# Mutating a minibinder against a 2Fe-2S ferredoxin

Our target was the 2Fe-2S ferredoxin from Nematocida.

Target sequence: MGLVKLLFEFKNSLIPVAVKRGITLLEAAAQNPTVPLRGACEGSLACTTCHVVLDKSVFKKCGAASEREEDLLDTSKLLTSTSRLGCQVKVIPEMENSIIRIPNINKNIL

Starting binder sequence: SPAVIRLRTLARLGMYREAIRQANMILRDVRLGKYIEPDDDRIDLAERIARINLRRAKEALANQ

Every structure and binding outcome here came from a prediction model, and none was measured.

## D41E and R56Q

We began on binder helix 3, where Asp41 grazed the target's Ser81 and Arg56 rested against its Asp71. If D41E and R56Q went ahead, the prediction said, the starting binder would be outperformed.

Glu41 hydrogen-bonded to both the backbone and side chain of Ser81, probably thanks to its longer reach, while Gln56 stayed against Asp71 and added a hydrogen bond. Either could have been responsible, and both entered our working design.

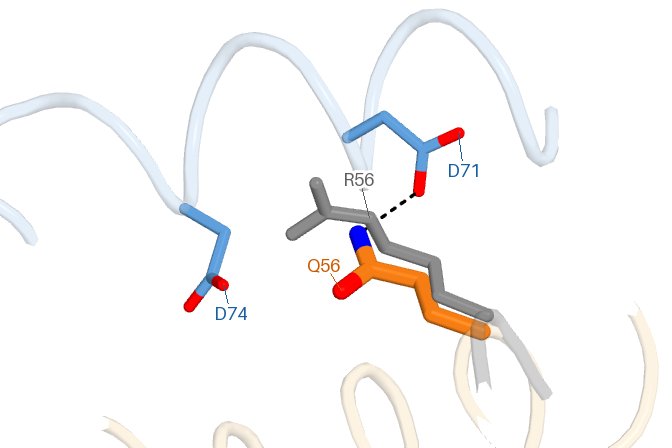
R56Q beside target Asp71 and Asp74, with the old side chain gray, the new one orange and target residues blue. Here and below, any dashes link polar atoms that lie close in one sampled model; only those that persist from model to model count as bonds in the text.

## L45V and E59D

The binder's Leu45 lay across target Leu79, Thr80 and Ser81, and its Glu59 sat near the like-charged target Glu67. The predicted consequence of L45V with E59D was weakened binding.

The shorter valine no longer reached Ser81, and aspartate left the charge conflict in place. Lost packing was a plausible cause, though not an isolated one. We kept neither mutation.

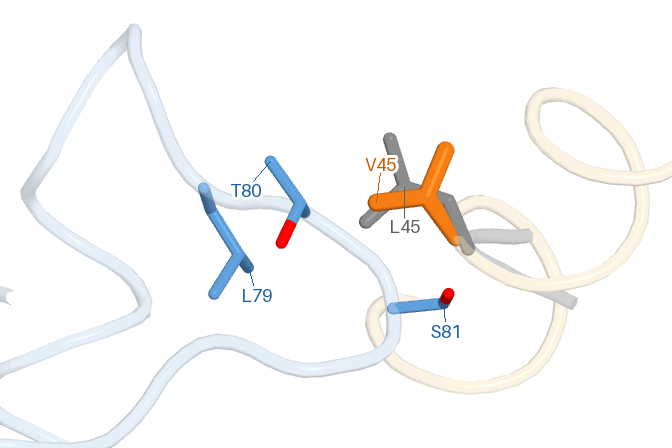
L45V with target Leu79, Thr80 and Ser81.

## N53H

Binder Asn53, on helix 3, hydrogen-bonded to the target's Asp74. The N53H change seemed to hurt predicted binding.

Histidine also bonded to Asp74, so the contacts did not explain the loss. Asparagine stayed.

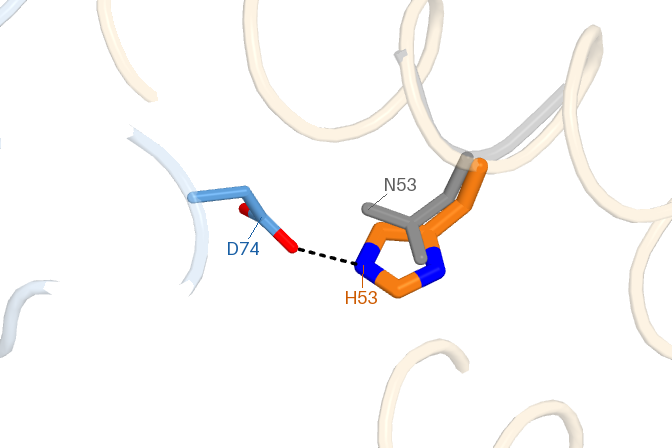
N53H with target Asp74.

## L45F

Next, phenylalanine replaced binder Leu45, which touched the target loop from Leu79 to Ser81. If L45F went ahead, the working design was expected to remain by far the better binder.

The ring met Leu79 and Thr80 but missed Ser81, and binder Asn53 lost its hydrogen bond to target Asp74. Perhaps the bulkier side chain nudged the helix out of position. We retained leucine.

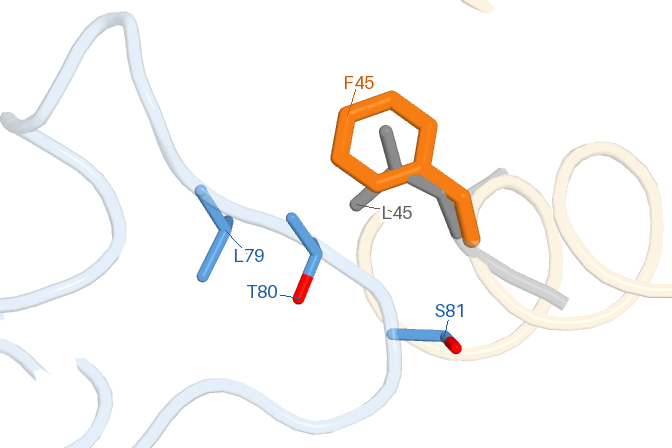
L45F with target Leu79, Thr80 and Ser81.

## E59K

This mutant reversed the charge of binder Glu59, which sat late in helix 3 near target Glu67. The computed consequence of E59K was strengthened binding.

Lys59 found no lasting partner, and binder Arg8 even lost a hydrogen bond to the backbone of target Asp74. The likely benefit was relief from repulsion beside an acidic target helix. Lys59 joined the working design.

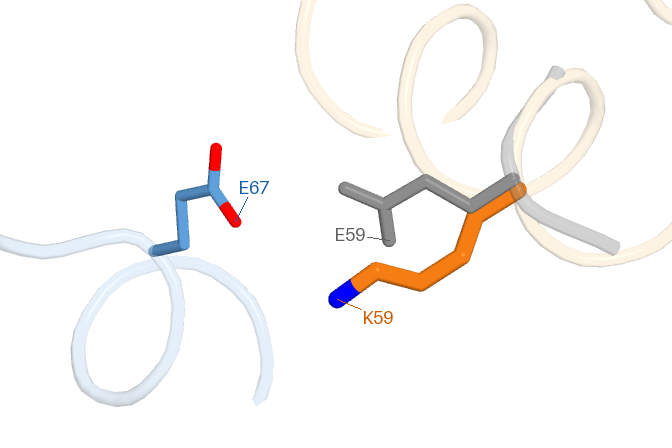
E59K with target Glu67.

## R48L and N53S

Binder Arg48, on helix 3, leaned on target Phe59 and Ser81 and hydrogen-bonded to the backbone of Thr80, Ser81 and Ser83. Binder Asn53 bonded to target Asp74. In the model, R48L with N53S seemed to hurt.

Leu48 touched only target Leu79, and Ser53 had no stable partner. Binder Arg51 gained a salt bridge to target Glu70, while binder Gln56 lost its packing against Asp71. The new bridge apparently could not repay the missing hydrogen bonds, and we dropped the pair.

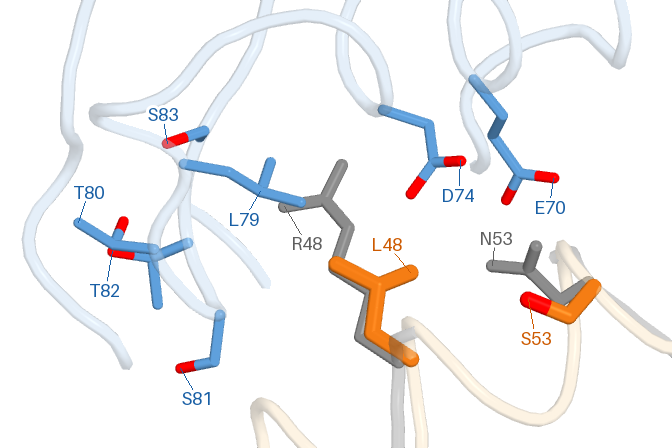
R48L and N53S with target Glu70, Asp74 and Leu79 through Ser83.

## R55Y

Further along helix 3, binder Arg55 lay against target Glu67 and formed salt bridges with Glu70 and Asp71. If R55Y went ahead, the working design would be much the better binder, according to the prediction.

The mutant could not be placed reliably on the target. A neutral ring presumably could not stand in for a positive charge among those carboxylates, so Arg55 remained.

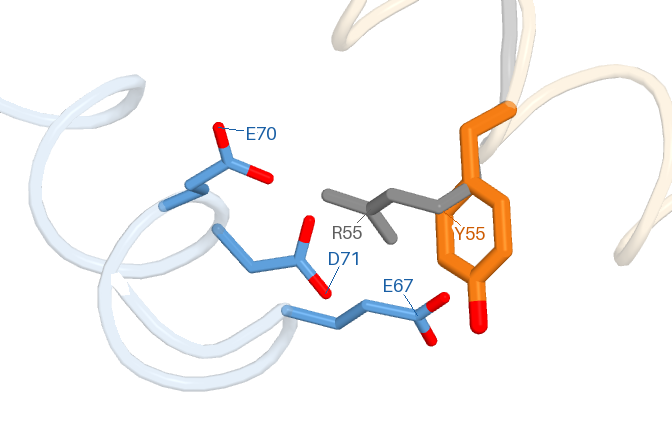
R55Y laid onto the earlier design's pose, with target Glu67, Glu70 and Asp71.

## I49R and R55A

Binder Ile49, also on helix 3, only brushed target Asp74 and Leu79, whereas binder Arg55 engaged the acidic cluster we just met. The predicted consequence of I49R with R55A was greatly weakened binding.

No dependable arrangement of the complex emerged. Losing Arg55 may have been enough, as the previous mutant suggested, though Arg49 could have contributed. Both mutations were discarded.

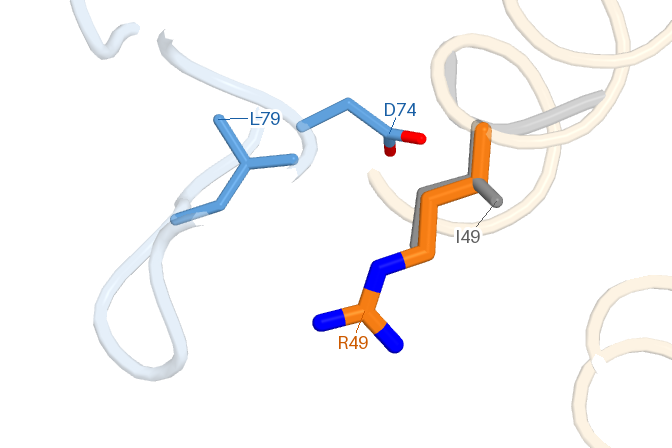
I49R superimposed on the earlier design's pose, with target Asp74 and Leu79.

## Y16H

Over on binder helix 2, Tyr16 had no sustained contact with the target. The Y16H change seemed to do next to nothing to modelled binding.

Histidine found no partner either, as one might expect away from the interface. The working design kept tyrosine.

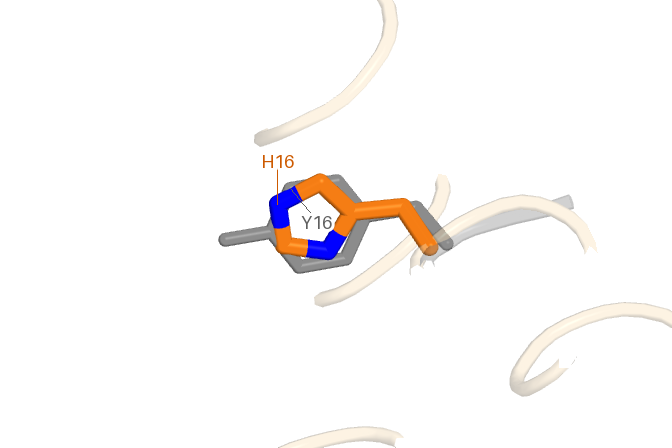
Y16H, with no target residue near enough to draw.

## I49Y and R55P

We returned to binder Ile49, lightly touching target Asp74 and Leu79, and binder Arg55, paired with target Glu70 and Asp71. If I49Y and R55P went ahead, the working design was predicted to stay far superior.

The model gave no trustworthy placement for this mutant. Proline removed the charge and, lacking a backbone amide hydrogen, may have disturbed helix 3. Tyrosine's share was unknown, and we took neither forward.

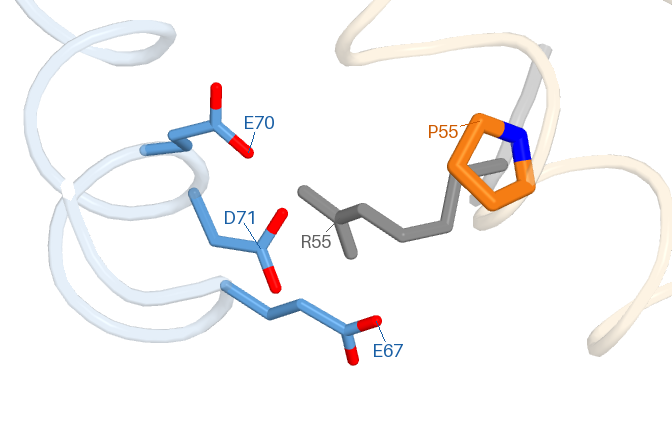
R55P overlaid on the earlier design's pose, with target Glu67, Glu70 and Asp71.

## R8N and K59T

From binder helix 1, Arg8 formed a salt bridge with target Asp74, while binder Lys59 had no regular partner. R8N with K59T seemed to hurt badly in the prediction.

The binding geometry was again uncertain. Both mutations removed positive charge near an acidic surface, which could explain the loss without telling us which mattered more. We left both behind.

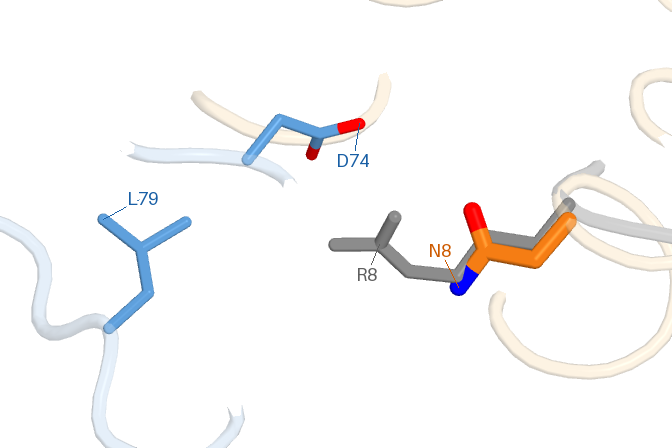
R8N with target Asp74 and Leu79.

## M15K and Y35K

Neither Met15, in a binder loop, nor Tyr35, on binder helix 2, touched the target consistently. The computed consequence of M15K with Y35K was stronger binding.

The lysines made no lasting target contacts themselves, but Asp39, in a binder loop, gained a salt bridge to target Lys56. The benefit may have been indirect, through loop positioning or overall charge, and could not be assigned to either lysine. Both entered the working design.

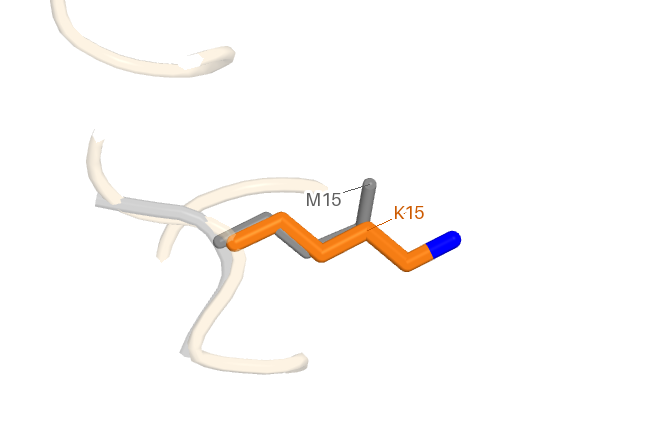
M15K, with no target residue within drawing range.

## I49R and K59N

Binder Ile49 skimmed target Asp74 and Leu79, and binder Lys59 now just reached target Glu67. I49R with K59N seemed to hurt predicted binding severely.

Yet Arg49 made a salt bridge to Asp74, hydrogen-bonded to the target backbone at Asp74 and Ser76, and lay against Leu79. Asn59 had no steady partner. Binder Arg48 picked up contact with Leu79, while binder Glu41 lost packing against target Ser81. These contacts did not readily explain so large a loss, and we declined the pair.

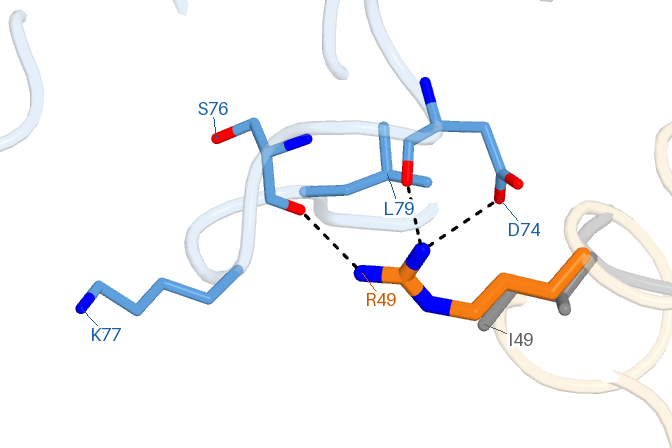
I49R with target Asp74, Ser76, Lys77 and Leu79.

## D44T and Q56H

On binder helix 3, Asp44 formed a salt bridge with target Lys56, and Gln56 hydrogen-bonded to target Asp71. If D44T and Q56H went ahead, the working design was expected to be the better binder by a wide margin.

Thr44 settled against target Ser81, and His56 held no contact. Binder Asp39 traded its salt bridge with Lys56 for a backbone hydrogen bond, and binder Glu41 stopped packing against Ser81. Losing polar anchors at both ends of the interface probably accounted for the drop. Neither mutation was kept.

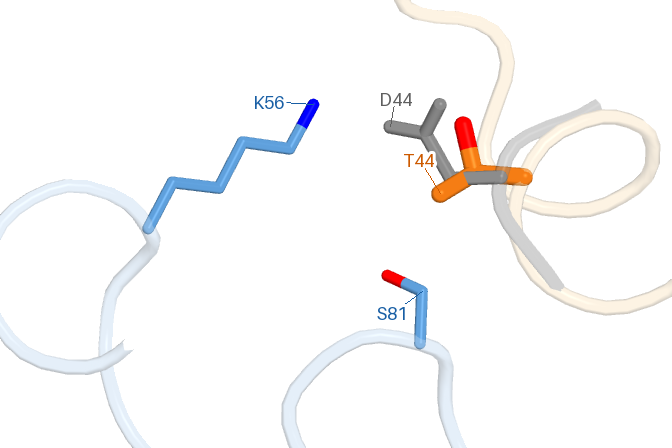
D44T with target Lys56 and Ser81.

## R12K

Arg12, on binder helix 1, had no persistent target contact. The predicted consequence of R12K was essentially preserved binding.

Lysine kept the charge and likewise stayed unengaged, which probably explained the indifference. We stayed with arginine.

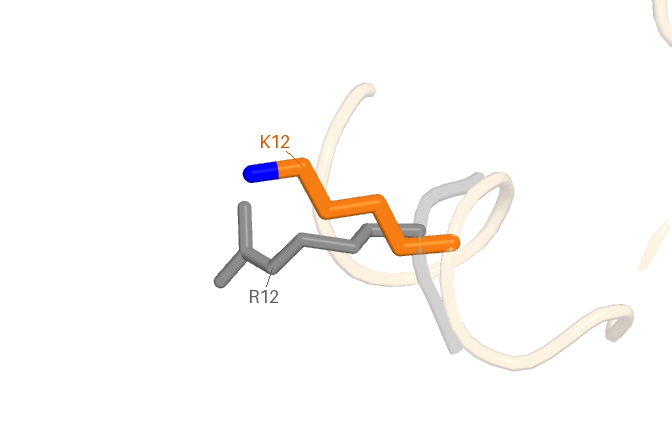
R12K, with no target residue close enough to show.

## D39S

The binder's loop residue Asp39 was salt-bridged to target Lys56. The D39S change seemed to make little difference in the model.

Serine hydrogen-bonded to the same lysine, suggesting that a neutral polar partner sufficed here. The working design retained Asp39.

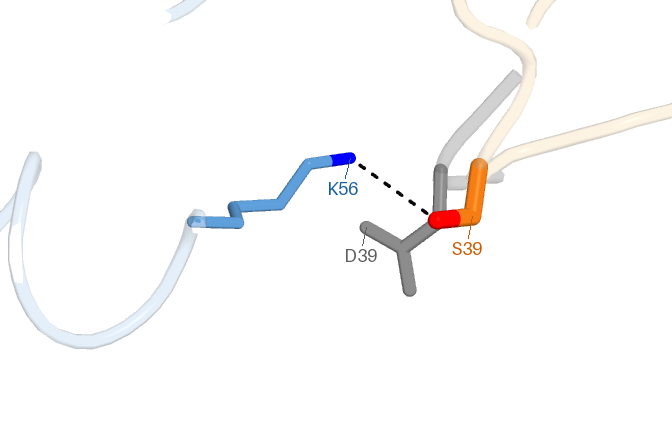
D39S with target Lys56.

## D44W and R48Y

Binder Asp44 paired with target Lys56. Binder Arg48 bridged to target Glu70, touched Phe59 and Ser81, and bonded to the backbone of Thr80, Ser81 and Ser83. If D44W and R48Y went ahead, the working design was predicted to remain far stronger.

Trp44 merely grazed Lys56 and Ser81. Tyr48 rested on target Leu79 and Ser81, keeping a backbone hydrogen bond only to Ser83. Although binder Arg55 gained a bridge to Glu70, the aromatic pair apparently could not replace the charged network, and we set it aside.

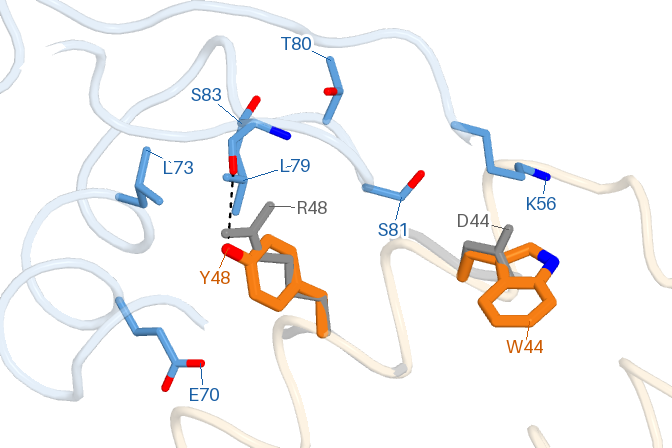
D44W and R48Y with target Lys56, Glu70, Leu73, Leu79, Thr80, Ser81 and Ser83.

## R8Y

Here tyrosine replaced binder Arg8, a salt-bridge partner of target Asp74. The modelled consequence of R8Y was weakened binding.

Tyr8 lay against Asp74 and hydrogen-bonded to it, but a neutral hydroxyl was probably a poorer partner than a positive charge. That also fitted the earlier mutant containing R8N. Arginine stayed.

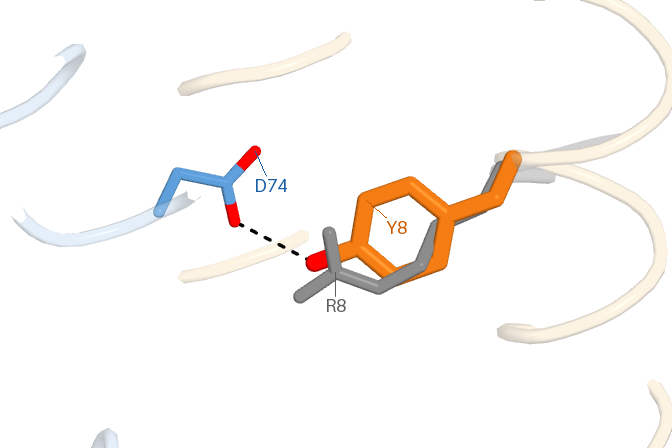
R8Y with target Asp74.

## The design with M15K, Y35K, D41E, R56Q and E59K

The best design overall carried these five mutations. It was predicted to bind far better than the starting binder, with a confidently modelled interface.

Final binder sequence: SPAVIRLRTLARLGKYREAIRQANMILRDVRLGKKIEPDDERIDLAERIARINLRQAKKALANQ

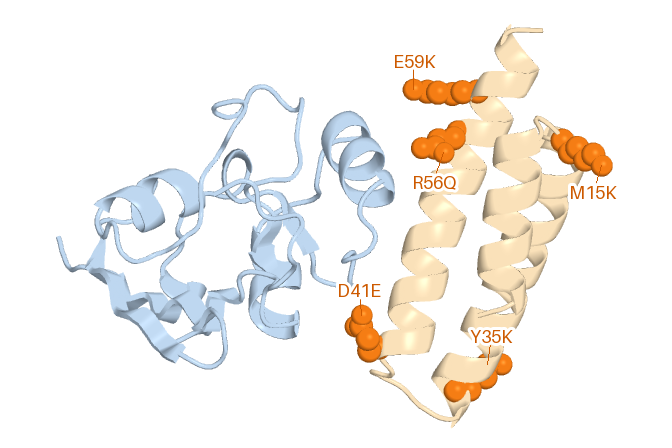
The final complex, with the target pale blue, the binder pale orange and side chains that differ from the start as orange spheres.

So what did this target want? The predictions favored positive and polar side chains along its acidic helix. Binder Arg55 paired with target Glu67 and Asp71, binder Arg8 and Asn53 shared Asp74, and binder Gln56 bonded to Asp71. Binder Ile52, never mutated, supplied packing against Glu70 and Asp74, and lysine was preferred to glutamate at binder position 59.

Along the target's stretch from Leu79 to Ser83, they favored binder Arg48 for backbone hydrogen bonds and a medium-sized aliphatic Leu45, with Glu41 reaching Ser81. The target's Lys56 was met by acidic binder Asp44, with aspartate or serine serving about equally at position 39.

They disfavored an aromatic ring at binder positions 8, 45, 53 or 55. Paired mutations that removed Asp44 or Arg48, or enlarged Ile49, also fared poorly, although those effects were never isolated. Above all, the predictions argued against giving up the binder's arginines at 8, 48 and 55.